# Reading a nanobody interface with Ribonuclease VapC

The target is Ribonuclease VapC from Chloroflexota, possibly one domain of it: MYVDTSIIVRYLTADDPARLPAASAVIETEEPRAVSIISILEAAHVLRSAYGHDRPNVAAALIALVERRNILVPEFLKEHVLRWLDAWRDGAADSIGDALIAASMSAHAADAIVTFDRGFPKGEWAVLTGPLA

The starting nanobody, numbered sequentially like the target: QVQLVESGGGLVQAGGSLRLSCAASGATSNLKAMTWFRQAPGKEREFVAAVFFVDGSTTYLPSVKGRFTISRDNAKNTVYLQMSSLKPEDTAVYYCGGIPKDGGLLSPGKYYWGQGTQVTVSS

Backbone model:
């Protein structure tokens, strides 16, 4: 069973007393639940921009969610997500989007990325910022 | 109403260990998780560790992961923080928090809080 962004936001913020019991029942279980990196990205944006929570607190909450035994990340090993969420928290990745791209690159042992962002997160890869030919 | 009482803080040399305790009393069935936060002088209170009661899942501030262990004794309504390989940067007042069933990780205003216990790590 996949868990979407609205469940994650209700659960972490507890801002809607009418919906919180259902969100809690979905998350607080031993049954496996899938959380896509897309939902992690969207939740991070909502918690930052709509709710005004600061980066360290949003990162800590998302790490806590993904660390739960019953939470699976279907795209790749969740340890890569946890590593790069922490890098986002510490500022080694400037944006949550770049952090999740870096998580995907780490999971697949990527050796290069092409980007206009000279500040793309540093890893075991080359960052190529100019014309390719 | 839930009351939380921390104990076990103190002065310790770098590299040393401490075990913090948090005893919960009162309407403890209202709690779904217990957590540790810390606050260094001049800094915001920061999350350290949590244990969720439903499945015993734990989560940690990354800088303490591998050095700190949170655990729960259900029979005593007590949560522990075993701290090892302590560093001067770990110096703070440590607060026990209780997350109520109507709260979440991003709603600390709903938490029950203890009074705090001082941990000082000398170099």

Every structure and outcome here is a computed prediction, not a laboratory measurement.

## Candidate 1

Q: How does D102N affect the favourability of binding?

A: Predicted binding is about the same, so the starting design remains the reference, the best design so far. Asp or Asn, this CDR3 residue only grazes target Ala14 and Leu20, so its charge seems to matter little.

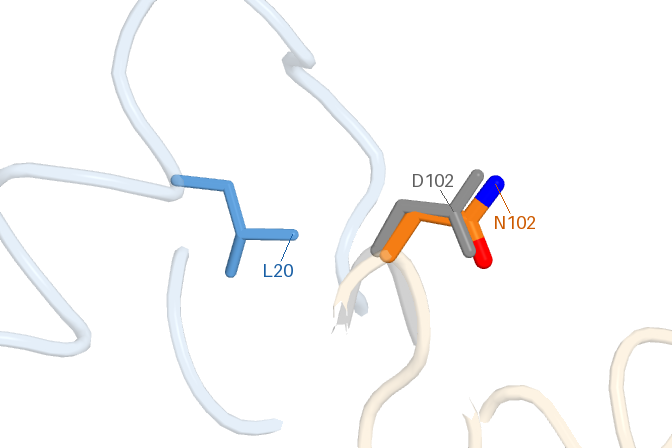
D102N near target Leu20, with the old side chain gray, the new one orange and target residues blue. Throughout, dashed lines are the polar contacts of just the one model drawn; the text counts only contacts that most of the models share.

## Candidate 2

Q: True or false: with F52V, the nanobody binds less well than the reference.

A: True, by prediction. In CDR2, Phe52 lightly touches target Tyr11 and Arg68. The smaller valine rests against target Glu28 instead, and binder Ser57 loses its hydrogen bond to the target's Arg69 backbone. The ring may help hold CDR2 in shape, and it stays.

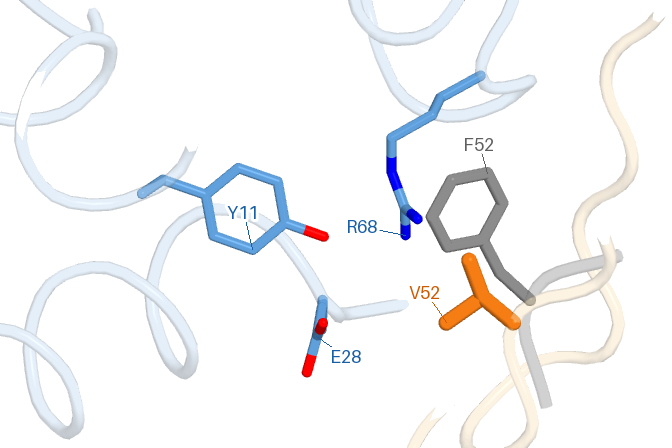
F52V with target Tyr11, Glu28 and Arg68.

## Candidate 3

Q: Is T58Y+L105W+L106I worth synthesizing for tighter binding?

A: No, it is predicted to bind worse. Tyr58 in CDR2 remains peripheral. In CDR3, Trp105 and Ile106 keep the leucines' contacts and extend them, Trp105 to target Ala64 and Ile106 to target Thr13 and Val58. Binder Ser107 gains a hydrogen bond to the target backbone while Lys110 loses one. The added contacts do not explain the decline, and no single replacement can be blamed.

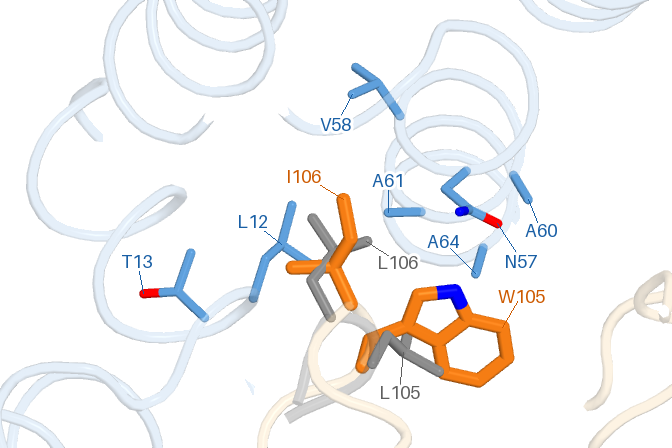
L105W and L106I with target Leu12, Thr13, Val58, Ala61 and Ala64.

## Candidate 4

Q: Should I worry that D55L+S57G+G104S might wreck binding?

A: Yes, predicted binding is far worse, with no reliable placement on the target. In the reference, binder Asp55 forms a salt bridge with target Arg68, and Ser57 hydrogen-bonds to the target's Arg69 backbone. Leucine and glycine lack those polar side chains, but adding bulk at Gly104 in CDR3 could also be responsible.

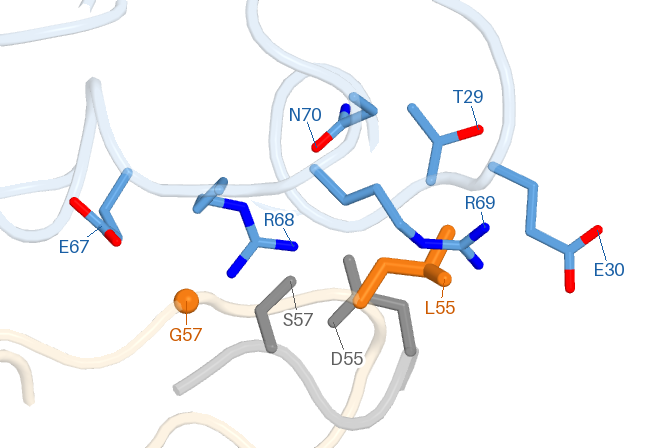
D55L and S57G near target Glu67, Arg68 and Arg69.

## Candidate 5

Q: What does K32R+V54T+T58E do to binding strength?

A: The prediction hardly moves, so the reference stands. In CDR1, Arg32 preserves lysine's salt bridge with target Glu28 and adds a hydrogen bond to target Ser24. Thr54 hydrogen-bonds to Glu28 where valine leaned on it, and Glu58 makes no lasting contact. Binder Asp55 and Ser57 trade their bonds to target Arg69 for bonds to target Thr29 and Arg68, so gains and losses may cancel.

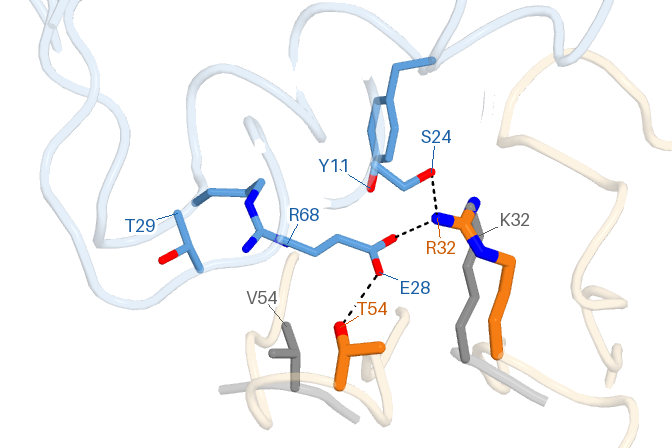
K32R and V54T with target Ser24, Glu28, Thr29 and Arg68.

## Candidate 6

Q: True or false: F52L+D55T+G56R weakens binding relative to the reference.

A: True, the predicted loss is large, and no dependable complex emerges. CDR2 gives up the Phe52 ring and the Asp55 charge. Gly56, whose backbone bonded to target Arg69, becomes a bulky positive residue beside the target's arginines. Any of these could unseat the loop.

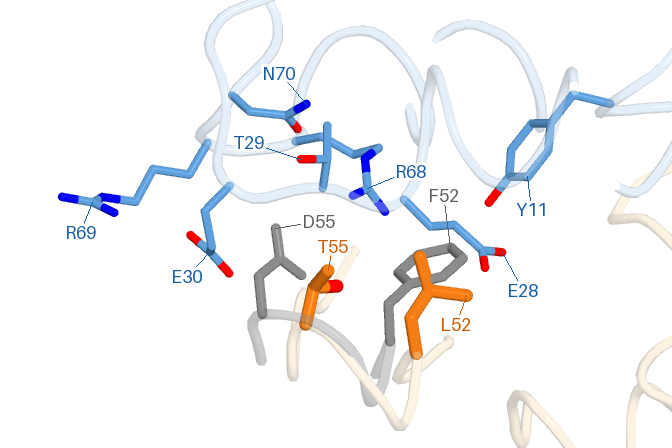
F52L and D55T near target Tyr11, Glu28, Arg68 and Arg69.

## Candidate 7

Q: If I want tighter binding, should I make D55G+G56A+S107P?

A: No, it is expected to bind worse, and its position on the target is uncertain. Binder Asp55 and Gly56 both bonded to target Arg69 through their backbones, and moving the glycine may alter that turn. Proline also constrains CDR3 where Ser107 skimmed target Leu12 to Ala14. These effects cannot be separated.

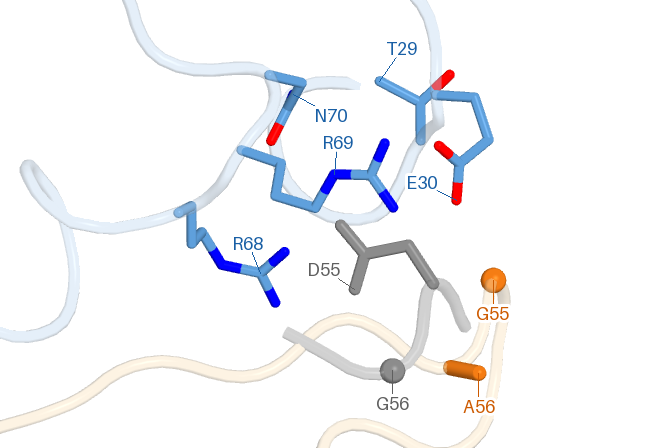
D55G and G56A near target Thr29, Arg68 and Arg69.

## Candidate 8

Q: I'm worried S57Y+D102E+L105P might harm binding. Should I be?

A: Yes, binding is predicted to worsen. Tyr57 spreads over target Ala64, Glu67 and Arg68, but neighbouring CDR2 contacts slip away, and Glu102 stays marginal. Pro105 loses leucine's backbone hydrogen bond with target Leu12 and its packing on target Ala61. Proline has no backbone NH, making it a plausible but unproven culprit.

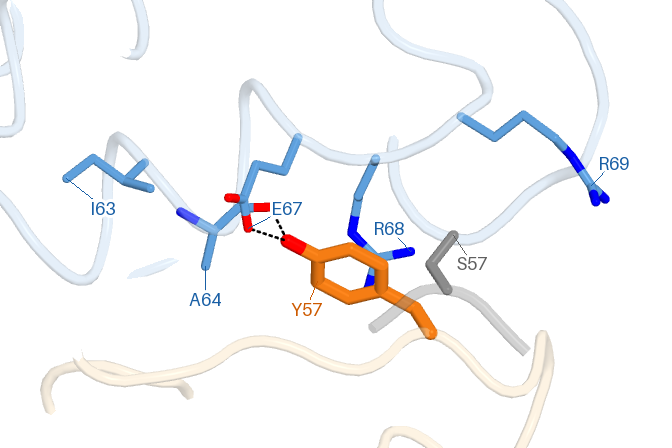
S57Y with target Ala64, Glu67, Arg68 and Arg69.

## Candidate 9

Q: How does binding respond to V54I?

A: It is essentially unaffected in the prediction, and valine stays. Both side chains lie against target Glu28 from CDR2, and an extra carbon presumably offers little to a charged partner.

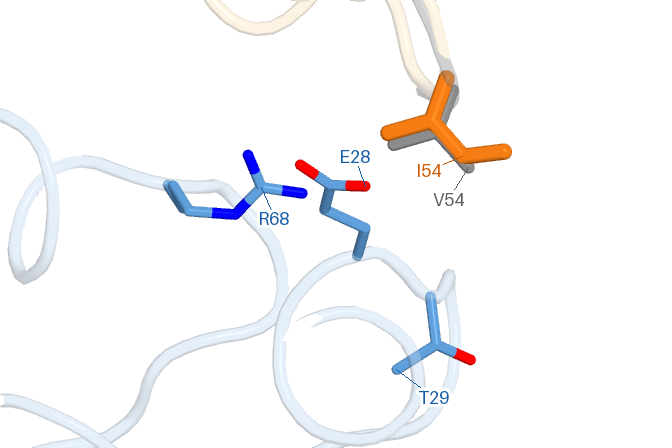
V54I with target Glu28, Thr29 and Arg68.

## Candidate 10

Q: True or false: with L105F, the nanobody no longer binds as well as the reference.

A: False; predicted binding is far better, and this becomes the reference. Leucine packed against target Leu12 and Ala61. Phenylalanine keeps the backbone hydrogen bond with Leu12 and lies across target Ala60, Ala61 and Ala64. Their small side chains likely leave a shallow, nonpolar helix face that suits a flat ring. The gain comes even though binder Asp55 loses its salt bridge with target Arg68.

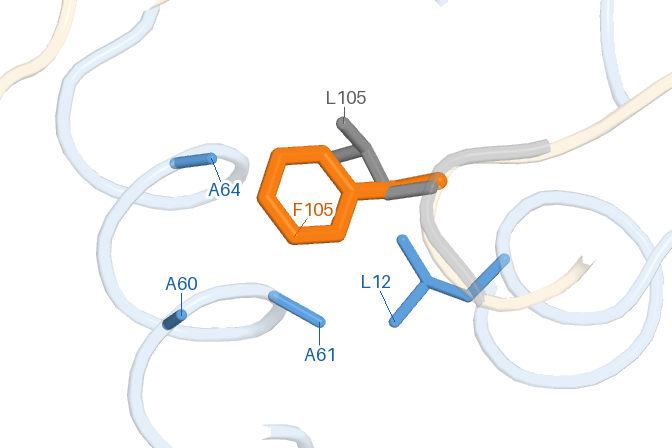
L105F with target Leu12, Ala60, Ala61 and Ala64.

## Candidate 11

Q: Is G104R worth making to tighten binding?

A: No, it is predicted to bind far worse, with no trustworthy binding arrangement. Binder Gly104 only brushes target Tyr11, Leu12 and Ala14, but it directly precedes Phe105. A side chain here may crowd the target or disfavour a backbone shape that glycine allows, which would also fit the earlier combination containing G104S.

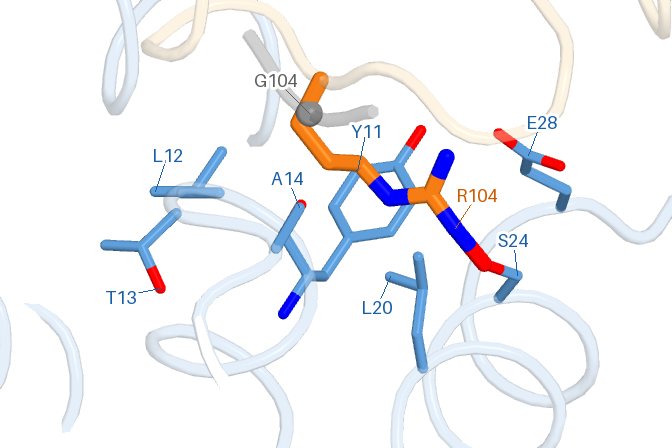
G104R near target Tyr11, Leu12, Ala14 and Leu20.

## Candidate 12

Q: Is there reason to fear that F105Y will hurt binding?

A: Yes, computed binding is worse. Tyrosine keeps the backbone bond with target Leu12 and covers the same alanines, while binder Phe52 and Ser57 gain packing on target Arg68. The contacts do not explain the drop, though placing a hydroxyl on a nonpolar surface may be costly.

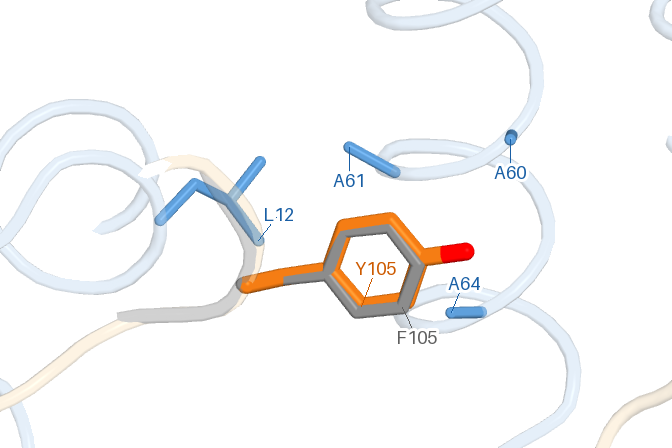
F105Y with target Leu12, Ala60, Ala61 and Ala64.

## Candidate 13

Q: How is the favourability of binding affected by F105N?

A: It falls sharply in the prediction, and the nanobody has no convincing placement. A small polar amide probably cannot cover the target's alanines as Phe105 does. Asparagine could still offer the backbone bond to target Leu12, which suggests that bond is not enough.

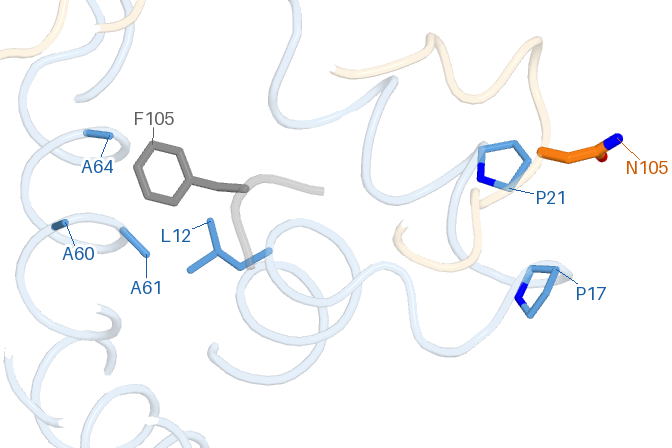
F105N laid onto the reference's pose, near target Leu12, Ala60, Ala61 and Ala64.

## Candidate 14

Q: True or false: S107F leaves the nanobody binding less well than the reference.

A: True, according to the prediction, so serine stays. Like serine, the ring only skims target Leu12, Thr13 and Ala14, and binder Lys110 loses its hydrogen bond to the Ala14 backbone. The bulk seems to disturb CDR3 without finding a surface to cover.

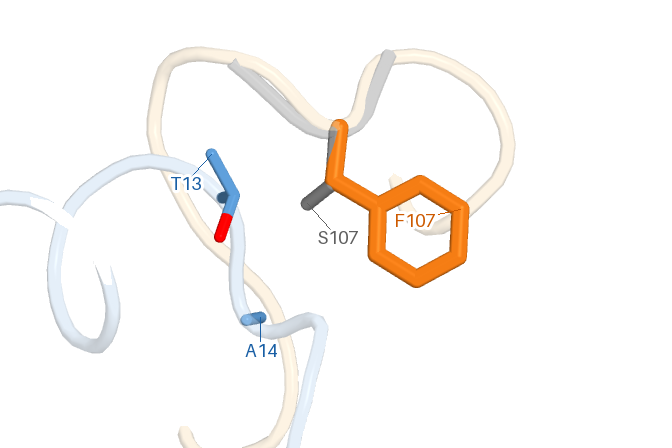
S107F beside target Thr13 and Ala14.

## Candidate 15

Q: Is K32R+V54D+K101R worth synthesizing for a tighter binder?

A: Likely yes; predicted binding improves, and this becomes the reference. Arg32 keeps the salt bridge with target Glu28 and adds a hydrogen bond to target Ser24. Binder Asp54 still lies against Glu28, now a like charge, but forms a salt bridge with target Arg68, as binder Asp55 does once more. Arg101, like lysine, only grazes target Leu20.

Binder Ser57 loses its bond to target Arg69, and Thr59 its packing on target Glu67. Charge pairing at Arg68 may outweigh these costs, but no replacement here is tested alone.

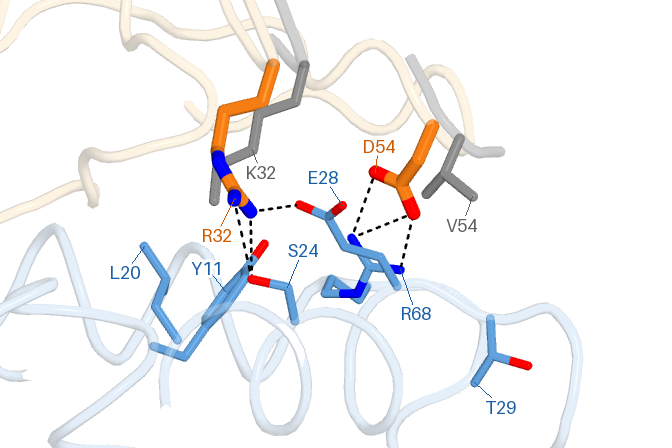
K32R and V54D with target Ser24, Glu28 and Arg68.

## Candidate 16

Q: Should I be worried about binding with R32H+S57A+G104R?

A: Yes, it is predicted to be far worse, with no reliable docked structure. Histidine is shorter than Arg32 and mostly neutral, a poorer partner for target Glu28. Alanine replaces a Ser57 that now only brushes target Arg68. G104R was very damaging alone and could account for the result, so the other replacements cannot be judged.

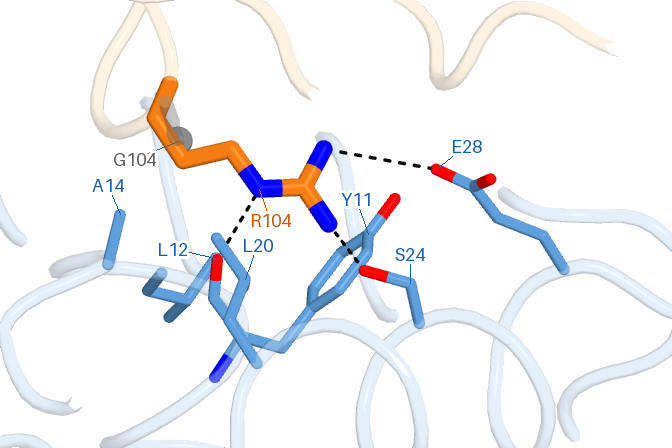
G104R near target Tyr11, Leu12, Ala14 and Ser24.

## What this target wants

The best design is candidate 15, carrying K32R+V54D+K101R+L105F: QVQLVESGGGLVQAGGSLRLSCAASGATSNLRAMTWFRQAPGKEREFVAAVFFDDGSTTYLPSVKGRFTISRDNAKNTVYLQMSSLKPEDTAVYYCGGIPRDGGFLSPGKYYWGQGTQVTVSS

Its interface is modelled with confidence, and it is predicted to bind far better than the starting design.

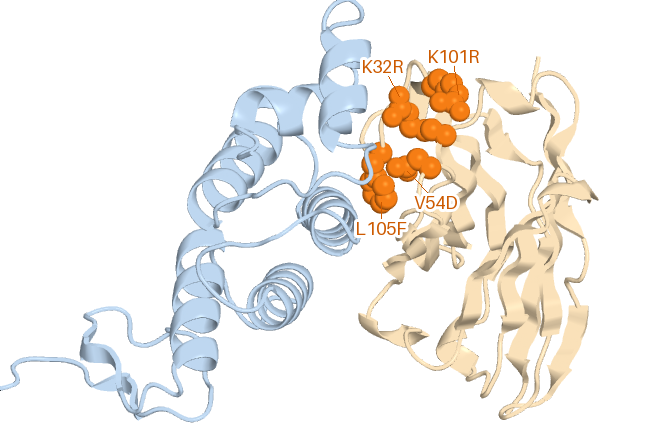
The final complex, with the target pale blue, the binder pale orange and side chains that differ from the start as orange spheres.

In CDR3, the predictions favor a nonpolar core. Phe105 covers the target's Ala60, Ala61 and Ala64, Leu106 packs among target Leu12, Leu47, His53, Asn57 and Ala61, and both bond to the Leu12 backbone. Gly104 and a small residue at 107 appear to suit this loop.

Around that core, they favor complementary charge: a positive residue at binder 32 for target Glu28, and acidic residues at 54 and 55 for target Arg68, though that support comes from combined replacements. Binder Phe52, which now packs on target Ala64, is best kept. Binder Thr59 and Lys65 engage target Glu67, while framework Phe47 and Pro62 rest on target Ala60 and Asp86, all untested by replacement.

The predictions argue against arginine at binder 104, polar groups at 105, a bulky ring at 107 and shrinking Phe52 to valine. Extra contacts alone do not reliably improve predicted binding.